Tuning an antibody against a helix-turn-helix protein

The starting design is an antibody Fv, a paired heavy and light variable domain, set against a helix-turn-helix domain-containing protein from an uncultured Parasutterella species.

Target sequence: MLTEYGKAVRKARIELGVTISQMAKELECSLSYLSAMENGKRPIPMKYVQMTEAYFVRMGLCENLNLKALADLSNQCVCLKGLKTDVQNLIVEIAQTELSDDDVRKMNEILTSAKNNR

Starting design: VH: QVQLQQSGADLVRPGASVKLSCTASGFDLEVYQMHWVKQRPEQGLEWIGRIISILGSIKYAPKFQDKATLTADTSSNTAYLQLSSLTSEDTAVYYCGRSNSIDSWGQGTTLTVSS VL: DIVMTQSQKLMSTSVGDRVSITCKASQIVDTNVAWYQQKPGQSPKPLIYLASRRQTGVPDRFTGSGSGTDFTLTINNVQSDDLADYFCLQYDSYPRTFGAGTKLELK

Modelled complex:
Amino acid sequence: MLTEYGKAVRKARIELGVTISQMAKELECSLSYLSAMENGKRPIPMKYVQMTEAYFVRMGLCENLNLKALADLSNQCVCLKGLKTDVQNLIVEIAQTELSDDDVRKMNEILTSAKNNR
Amino acid sequence: QVQLQQSGADLVRPGASVKLSCTASGFDLEVYQMHWVKQRPEQGLEWIGRIISILGSIKYAPKFQDKATLTADTSSNTAYLQLSSLTSEDTAVYYCGRSNSIDSWGQGTTLTVSS
Amino acid sequence: DIVMTQSQKLMSTSVGDRVSITCKASQIVDTNVAWYQQKPGQSPKPLIYLASRRQTGVPDRFTGSGSGTDFTLTINNVQSDDLADYFCLQYDSYPRTFGAGTKLELK
């Protein structure tokens, strides 16, 4: 069963006209390992996400796929390392709080505003 | 713009060691395969090895296993080729290259090993 | 080690001609072949990867074909700027190996 990460990667391969076997050789991993990451049967290490993004850029993909976010969602894990202490605390607090749909909507509006003020 | 800038020509004596550098601009060296190739007029192009810094993965051609050492410094975006126990057979032009298909080449470093 | 054989070391041609440079692998390499052009005193210039795909900026008169063991670089409408050495590379297996090269010169 393809994850959202797997769907994005497969679509990119089709657009670029490359096979999964060719991609596995570029990443220096087995075809079965790459397939397992795409199907959500194996965690997706960030090193392979980074190599995949570099590969697609080199092959001429123009789209920004945001594969890191899709991999975090597939792994069901977000790394706090490198974030400011108050941001780390906020993320932990959000994870421990029962938020309503309206709360989430308002938080998303705040995040959208913050991205635009950069 | 992708560019690989290699260190300048070097003249060394037999038995010494040398460390050649290849500095990348326009891309992050850490996430690409970085290859090294030796060229001599009568022997053509010979693949030495490649390093993938983010994976900690290095491969050598068997011929160069005891001759070459590949390293990289990701903070300076630079790959290195160290050659040991130099002989006249090591006199050559050395290239660094990017990616599995070697889609970008440095300008080459001429190494001369002479008494 | 996979041997990449370029049987012609030297090919003579004329401006406007069509030239085919061949490369044969000693084992199956699928489409994991690249082609390079090299002029005296310069580094190799990438032309073709994956047997048939042109690098960005390479004129479409350069075409690559082949799969498995037999590969061909074809130059249509040869120009004086195309006079150089041409090498194939297999990158299917370790160690990577190059052909010995084919020099293209004017008659």
């Amino acid at each position: 069963m393809l994850t959202e990460y797997g769907k994005a990667v497969r679509k990119a391969r089709i657009e670029l006209g490359v096979t999964i076997s060719q991609m596995a050789k570029e990443l220096e991993c087995s075809l079965s390992y790459l397939s397992a990451m795409e199907n959500g049967k194996r965690p997706i290490p960030m090193k392979y996400v980074q190599m995949t993004e570099a590969y697609f850029v080199r092959m001429g993909l123009c789209e920004n796929l945001n594969l890191k976010a899709l991999a975090d969602l597939s792994n069901q894990c977000v790394c706090l390392k490198g974030l400011k202490t108050d941001v780390q605390n906020l993320i932990v607090e959000i994870a421990q709080t029962e938020l309503s749909d309206d709360d989430v909507r308002k938080m998303n509006e705040i995040l959208t505003s913050a991205k635009n003020n950069r | 713009q992708v560019q690989l800038q290699q260190s300048g020509a070097d003249l060394v004596r037999p038995g010494a060691s040398v460390k050649l550098s290849c500095t990348a601009s326009g891309f992050d060296l850490e996430v690409y395969q970085m290859h090294w190739v030796k060229q001599r007029p009568e022997q053509g192009l010979e693949w030495i090895g490649r390093i993938i810094s983010i994976l900690g993965s290095i491969k050598y051609a068997p011929k160069f296993q005891d001759k070459a050492t590949l390293t990289a410094d990701t903070s300076s975006n630079t790959a290195y080729l160290q050659l040991s126990s130099l002989t006249s057979e090591d006199t050559a032009v050395y290239y660094c290259g990017r990616s599995n298909s070697i889609d970008s080449w440095g300008q080459g470093t001429t190494l001369t090993v002479s008494s | 080690d996979i041997v990449m054989t370029q049987s012609q070391k030297l090919m003579s041609t004329s401006v406007g001609d069509r030239v085919s440079i061949t490369c044969k692998a000693s084992q199956i390499v699928d489409t994991n072949v690249a082609w390079y052009q090299q002029k005296p005193g310069q580094s190799p210039k990438p032309l073709i990867y994956l047997a048939s795909r042109r690098q960005t900026g390479v004129p479409d008169r350069f075409t690559g074909s082949g799969s498995g063991t037999d590969f061909t670089l074809t130059i249509n409408n040869v120009q004086s700027d195309d006079l150089a050495d041409y090498f194939c590379l297999q990158y299917d297996s370790y160690p990577r190996t190059f052909g010995a090269g084919t020099k293209l010169e004017l008659k």

Residues are numbered sequentially along each chain, not by an antibody convention. Every structure and outcome here is a model's prediction, untested by experiment.

Heavy-chain Ile52, Ile54 and Leu55 cover the target helix around Met51, while heavy-chain Ser99 and Asp103 meet target Arg58. Heavy-chain Arg50 and light-chain Tyr94 hold target Glu28, and light-chain Asp92 pairs with target Lys25. Each variant is compared with the reference, the best design so far, and its swaps are kept only if it does better.

What happens with aspartate in place of heavy-chain Ser99 and Ser101, and asparagine in place of light-chain Asp92? Prediction: the complex is greatly destabilized. The model finds no reliable pose. Ser99 had hydrogen-bonded to target Arg58, which Ser101 only grazed, and neutral asparagine cannot reproduce Asp92's salt bridge to target Lys25. The swaps cannot be judged separately.

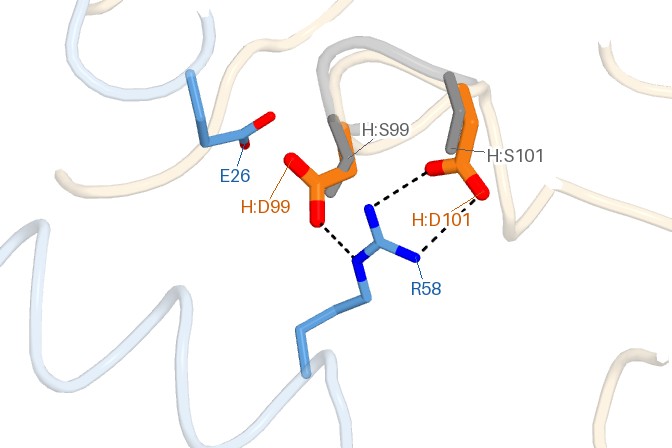
Heavy-chain aspartates at 99 and 101 near target Glu26 and Arg58, with old side chains gray, new ones orange and target residues blue. These views use one predicted model apiece and draw its polar contacts as dashes; the text follows the consensus of the predictions, so the two can differ.

How about valine in place of light-chain Leu50 and serine in place of light-chain Arg53? Prediction: binding weakens. Valine still rests against target Gln22, but serine gives up arginine's hydrogen bonds to the backbone of target Leu16 and Gly17, probably for lack of reach. New heavy-chain hydrogen bonds to target Lys25 and Glu26 apparently do not compensate.

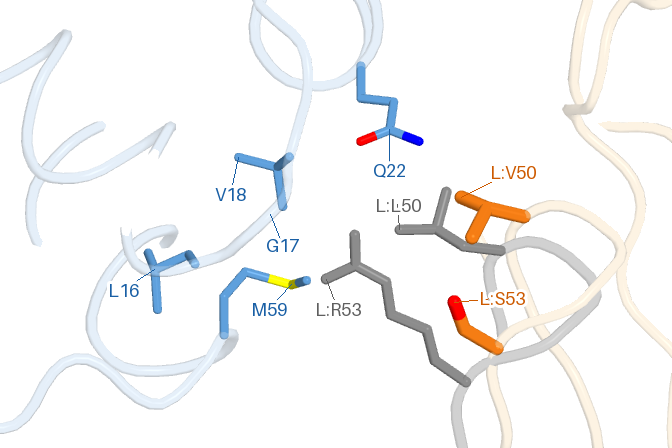
Light-chain Val50 and Ser53 with target Leu16, Gly17 and Gln22.

What of leucine in place of heavy-chain Ile54 and lysine in place of light-chain Arg96? Prediction: the variant is inferior by the score. Leucine keeps target Lys47 and Gln50 but loses Met51, and lysine drops arginine's faint contact with target Glu28. Both swaps preserve chemical character, so shape may matter here.

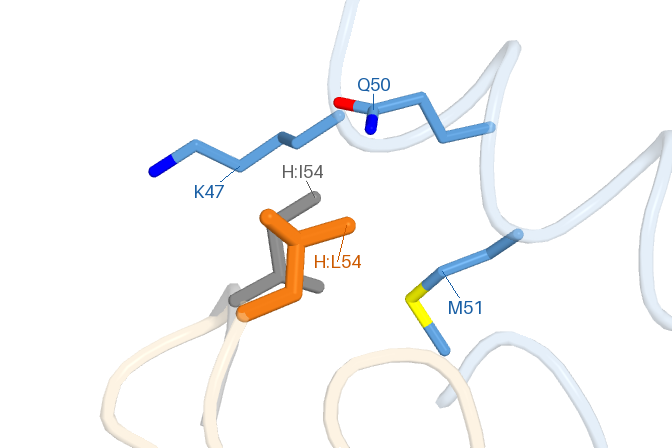
Heavy-chain Leu54 beside target Lys47, Gln50 and Met51.

What follows from phenylalanine in place of heavy-chain Tyr32, glycine in place of heavy-chain Ser99 and glutamate in place of light-chain Tyr94? Prediction: the trio is very harmful. No dependable arrangement emerges. All three original residues carried hydroxyls and made hydrogen bonds, to target Ala54, Arg58 and Glu28 respectively. The new glutamate might also repel Glu28.

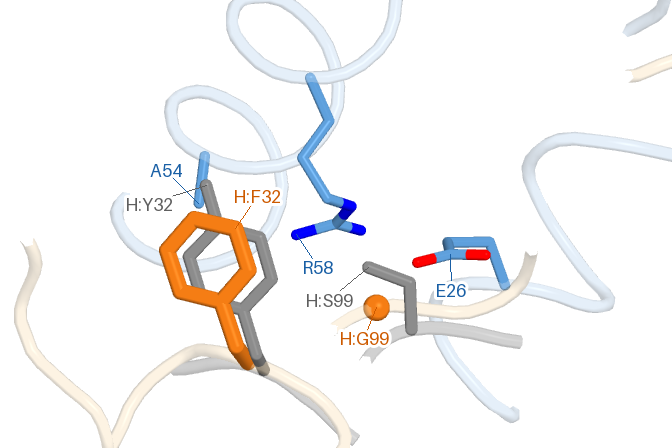
Heavy-chain Phe32 and Gly99 with target Glu26, Ala54 and Arg58.

What comes of alanine in place of heavy-chain Glu30 and leucine in place of heavy-chain Asn100? Prediction: binding strengthens. Asn100 only brushed target Lys25 and Glu26, whereas leucine lies against both and hydrogen-bonds to Glu26 through its own backbone. Charged residues have nonpolar stems, which a leucine can cover. Position 30 makes no lasting contact either way, so leucine is the likelier cause, though it is not tested alone. Both swaps enter the reference.

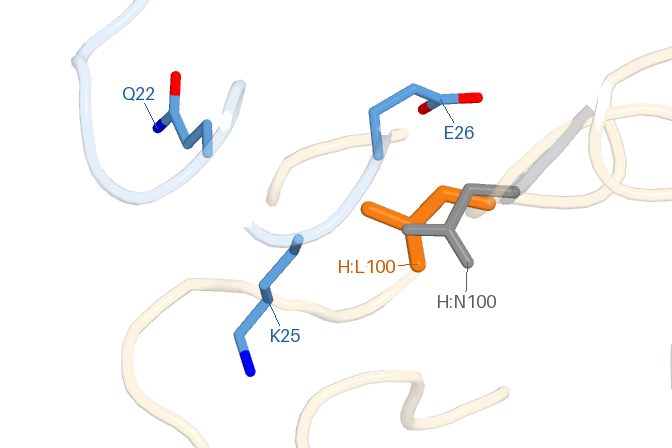
Heavy-chain Leu100 with target Gln22, Lys25 and Glu26.

And glycine in place of Tyr32, valine in place of Ser99 and alanine in place of Ser101, all heavy-chain swaps? Prediction: they sharply destabilize the complex. The binder's placement becomes uncertain. All three original side chains touched target Arg58, and no replacement side chain can hydrogen-bond, which may leave that charge poorly accommodated.

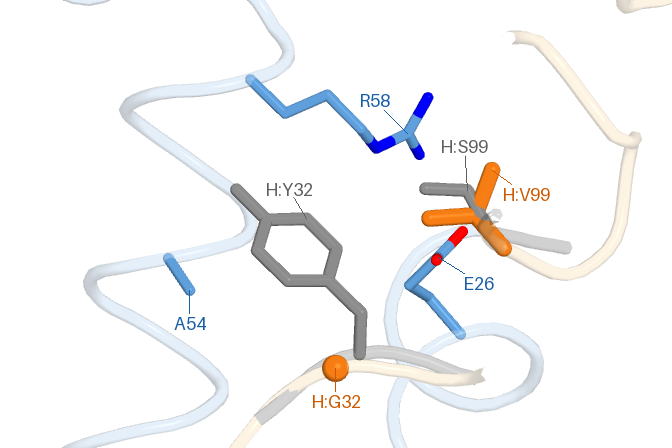
Heavy-chain Gly32 and Val99 near target Ala54 and Arg58, laid onto the reference pose.

How does the heavy chain fare with histidine in place of Arg50, phenylalanine in place of Leu55 and tryptophan in place of Ser99? Prediction: binding is much weaker. There is no trustworthy pose to inspect. Mostly neutral histidine is a poor substitute in the salt bridge to target Glu28, and the other rings could crowd target Met51 and Arg58.

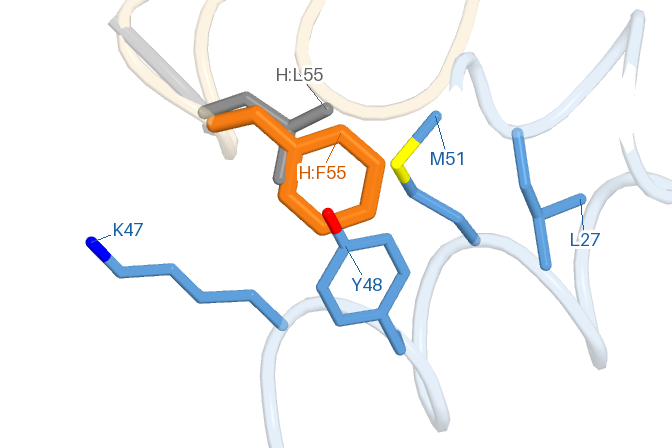
Heavy-chain Phe55 overlaid on the reference pose, with target Lys47, Tyr48 and Met51.

What about proline in place of heavy-chain Val31 and histidine in place of heavy-chain Gln33? Prediction: by the score, this is far inferior. Proline adds target Gln50 to valine's contacts with Met51 and Ala54. Histidine keeps the hydrogen bond to target Glu26's backbone, loses the one to Lys25 and leans on Glu28. That glutamate loses its packing with heavy-chain Arg50 and a salt bridge that light-chain Arg96 makes in the reference. These shifts do not clearly explain so large a drop.

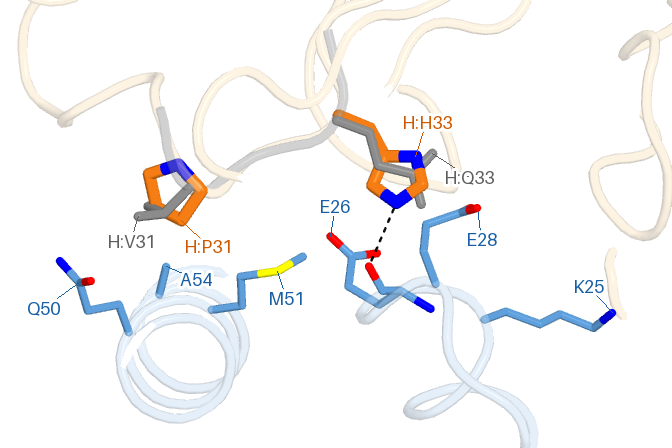
Heavy-chain Pro31 and His33 with target Glu26, Glu28, Met51 and Ala54.

What is the effect of tryptophan in place of heavy-chain Leu55 and glutamine in place of light-chain Leu50? Prediction: the pair is highly harmful. Tryptophan retains target Tyr48 and Met51 but misses Lys47, while glutamine still meets target Gln22. A poorly fitting ring is plausible, but the contacts change little for such a setback.

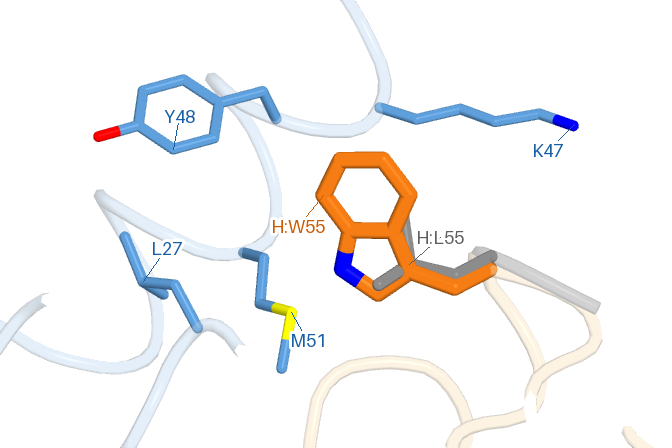
Heavy-chain Trp55 beside target Lys47, Tyr48 and Met51.

What if the heavy chain has aspartate in place of Ile54, glutamate in place of Arg98 and glutamine in place of Ser99? Prediction: the complex is far less stable. The model cannot settle on a pose. Glutamate would remove a like-charge pairing with target Arg58, but any benefit may be outweighed by putting a charge against target Met51 and losing the compact serine.

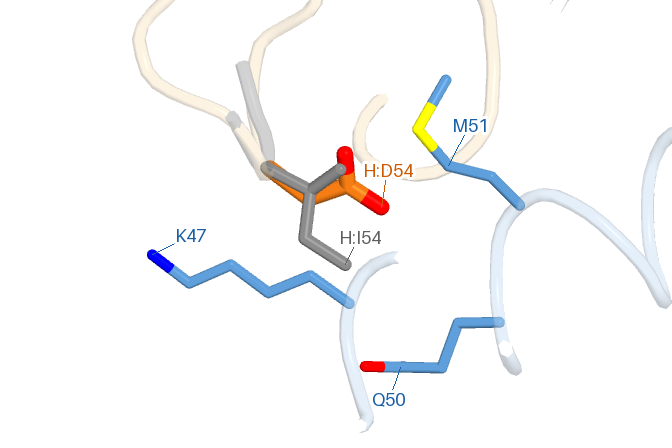
Heavy-chain Asp54 placed on the reference pose, near target Lys47, Gln50 and Met51.

How about phenylalanine in place of heavy-chain Gln33 and glutamate in place of heavy-chain Leu55? Prediction: binding weakens greatly. The docking is unresolved. Phenylalanine's ring cannot make glutamine's hydrogen bonds to the backbone of target Lys25 and Glu26, and glutamate probably suits target Tyr48 and Met51 poorly, despite nearby Lys47.

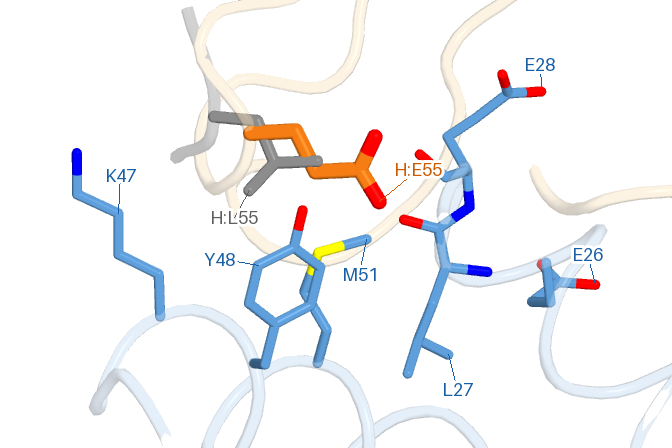
Heavy-chain Glu55 with target Lys47, Tyr48 and Met51, superimposed on the reference pose.

What happens with leucine in place of heavy-chain Tyr32 and valine in place of light-chain Thr31? Prediction: the swaps are harmless, scoring about level with the reference. Leucine gives up tyrosine's contacts with target Ala54 and Arg58, and heavy-chain Ser99 loses its hydrogen bond to Arg58. Valine, like threonine, only skims target Gln22, while heavy-chain Val31 gains target Gln50. The lost contacts seem dispensable here, but the reference stays.

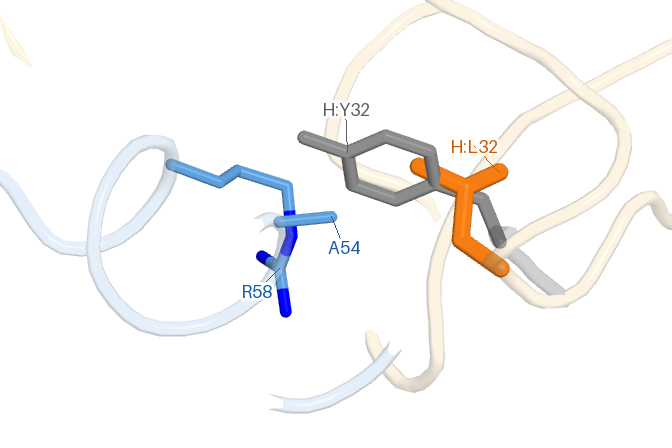
Heavy-chain Leu32 with target Ala54 and Arg58.

What of aspartate in place of heavy-chain Gln33, tyrosine in place of heavy-chain Ile54 and tryptophan in place of light-chain Arg53? Prediction: this set is severely destabilizing. No convincing pose results. Aspartate would bring negative charge near target Glu26 and Glu28, tyrosine may crowd target Met51, and tryptophan is unlikely to match arginine's bonds to the target backbone.

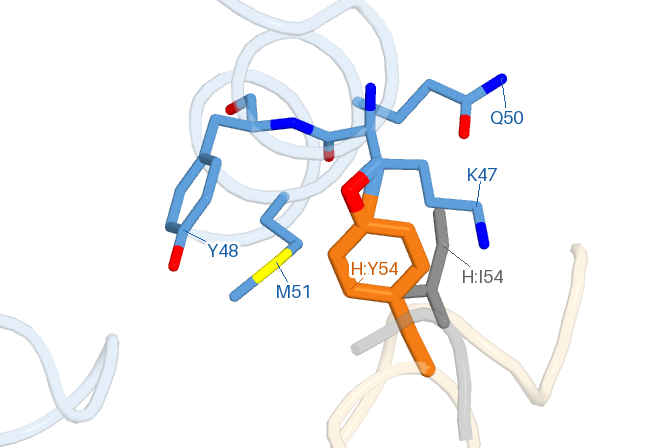
Heavy-chain Tyr54 near target Lys47, Gln50 and Met51.

And tyrosine in place of heavy-chain Ser99, with arginine in place of heavy-chain Asp103? Prediction: the variant is much inferior. Its position is again uncertain. The salt bridge to target Arg58 would become a meeting of positive charges, with a bulky ring alongside.

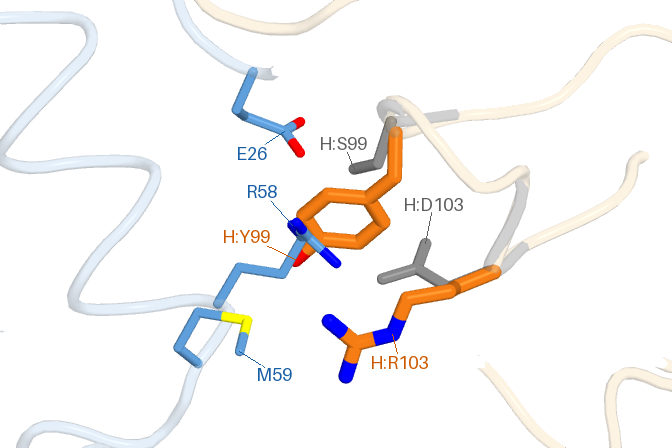
Heavy-chain Tyr99 and Arg103 set on the reference pose, with target Arg58 and Met59.

What comes of isoleucine in place of heavy-chain Leu55 and glycine in place of light-chain Tyr94? Prediction: the two are harmful. Isoleucine, which branches closer to the backbone, keeps target Tyr48 and Met51 but loses Lys47. Glycine forfeits both tyrosine's hydrogen bond and its packing with target Glu28. Either loss could be responsible.

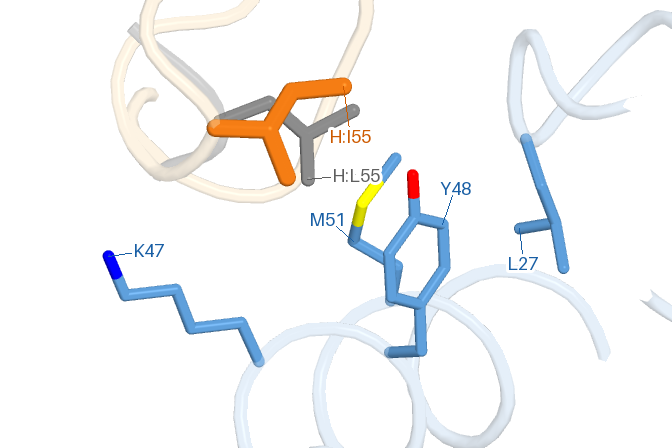
Heavy-chain Ile55 beside target Lys47, Tyr48 and Met51.

What about valine in place of heavy-chain Leu55, histidine in place of light-chain Arg53 and asparagine in place of light-chain Tyr94? Prediction: binding is far weaker. The model offers no firm placement. Each side chain gets shorter, so the hold on target Lys47, Gly17 and Glu28 may loosen all at once.

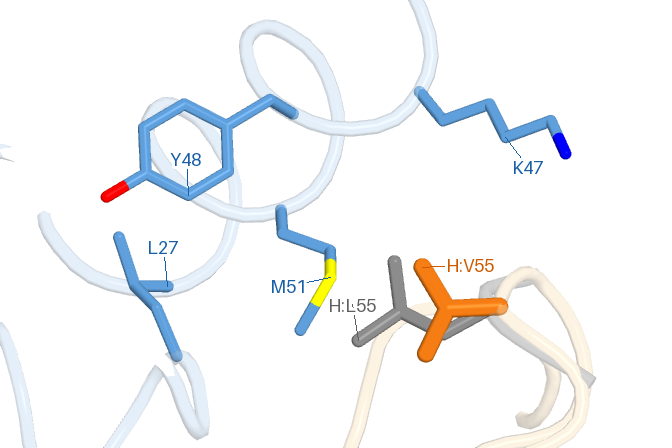
Heavy-chain Val55 with target Lys47, Tyr48 and Met51.

What follows from histidine in place of heavy-chain Gln33, aspartate in place of heavy-chain Ser101 and valine in place of light-chain Thr31? Prediction: the complex is stabilized. Aspartate turns a glancing contact with target Arg58 into a salt bridge. Histidine bonds to target Glu26's backbone and trades the Lys25 bond for packing on Glu28, while valine remains marginal at target Gln22. Heavy-chain Tyr32 loses its hydrogen bond to target Ala54 and, like heavy-chain Arg98, its packing on Arg58.

The salt bridge is an appealing explanation, though no swap is isolated. His33 and Asp101 each appeared earlier in a much poorer variant, so their companions seem to matter. All three swaps are kept.

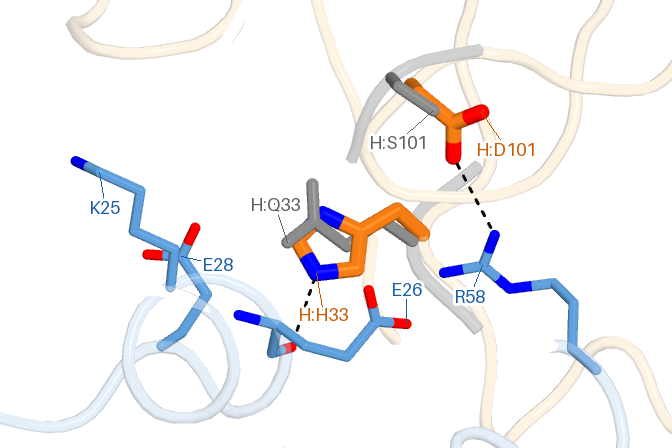
Heavy-chain His33 and Asp101 with target Lys25, Glu26, Glu28 and Arg58.

This variant is the best overall, superior to the start by the score and with a confidently modelled interface. It carries heavy-chain Ala30, His33, Leu100 and Asp101, plus light-chain Val31.

Final design: VH: QVQLQQSGADLVRPGASVKLSCTASGFDLAVYHMHWVKQRPEQGLEWIGRIISILGSIKYAPKFQDKATLTADTSSNTAYLQLSSLTSEDTAVYYCGRSLDIDSWGQGTTLTVSS VL: DIVMTQSQKLMSTSVGDRVSITCKASQIVDVNVAWYQQKPGQSPKPLIYLASRRQTGVPDRFTGSGSGTDFTLTINNVQSDDLADYFCLQYDSYPRTFGAGTKLELK

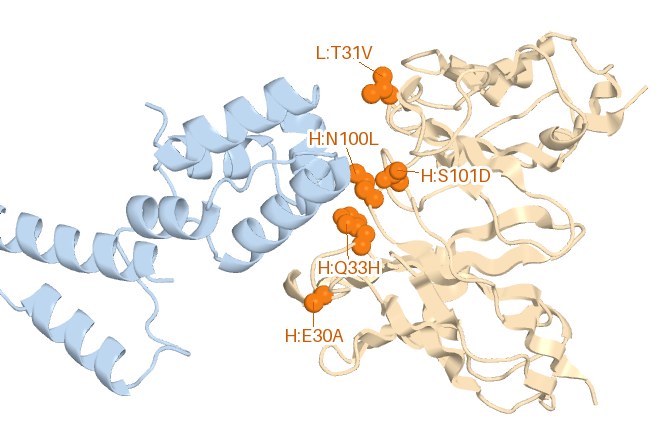
The whole final complex, with the target pale blue, the binder pale orange and side chains that differ from the start as orange spheres.

So what does this target want? Every variant combines swaps, so the lessons are inferences. Around target Arg58, the predictions favor aspartates at heavy-chain 101 and 103 and the small, polar serine at 99. Every variant replacing that serine lost a reliable pose. Around target Met51, they favor the branched hydrocarbons of heavy-chain Ile52, Ile54 and Leu55. Variants with rings, charges or even close relatives at 54 or 55 all fared worse.

Along target Lys25 to Glu28, the favored partners are heavy-chain Leu100 for nonpolar cover, a hydrogen-bonding residue such as histidine at heavy-chain 33, light-chain Asp92 for the lysine, and heavy-chain Arg50 with light-chain Tyr94 for Glu28. Light-chain Arg53 supplies a long donor for the backbone of target Leu16 and Gly17. Heavy-chain 32 and light-chain 31 look more forgiving. The predictions argue against shortening the side chains that reach these sites, adding bulk at heavy-chain 99, or putting more like charge beside target Glu28 or Arg58.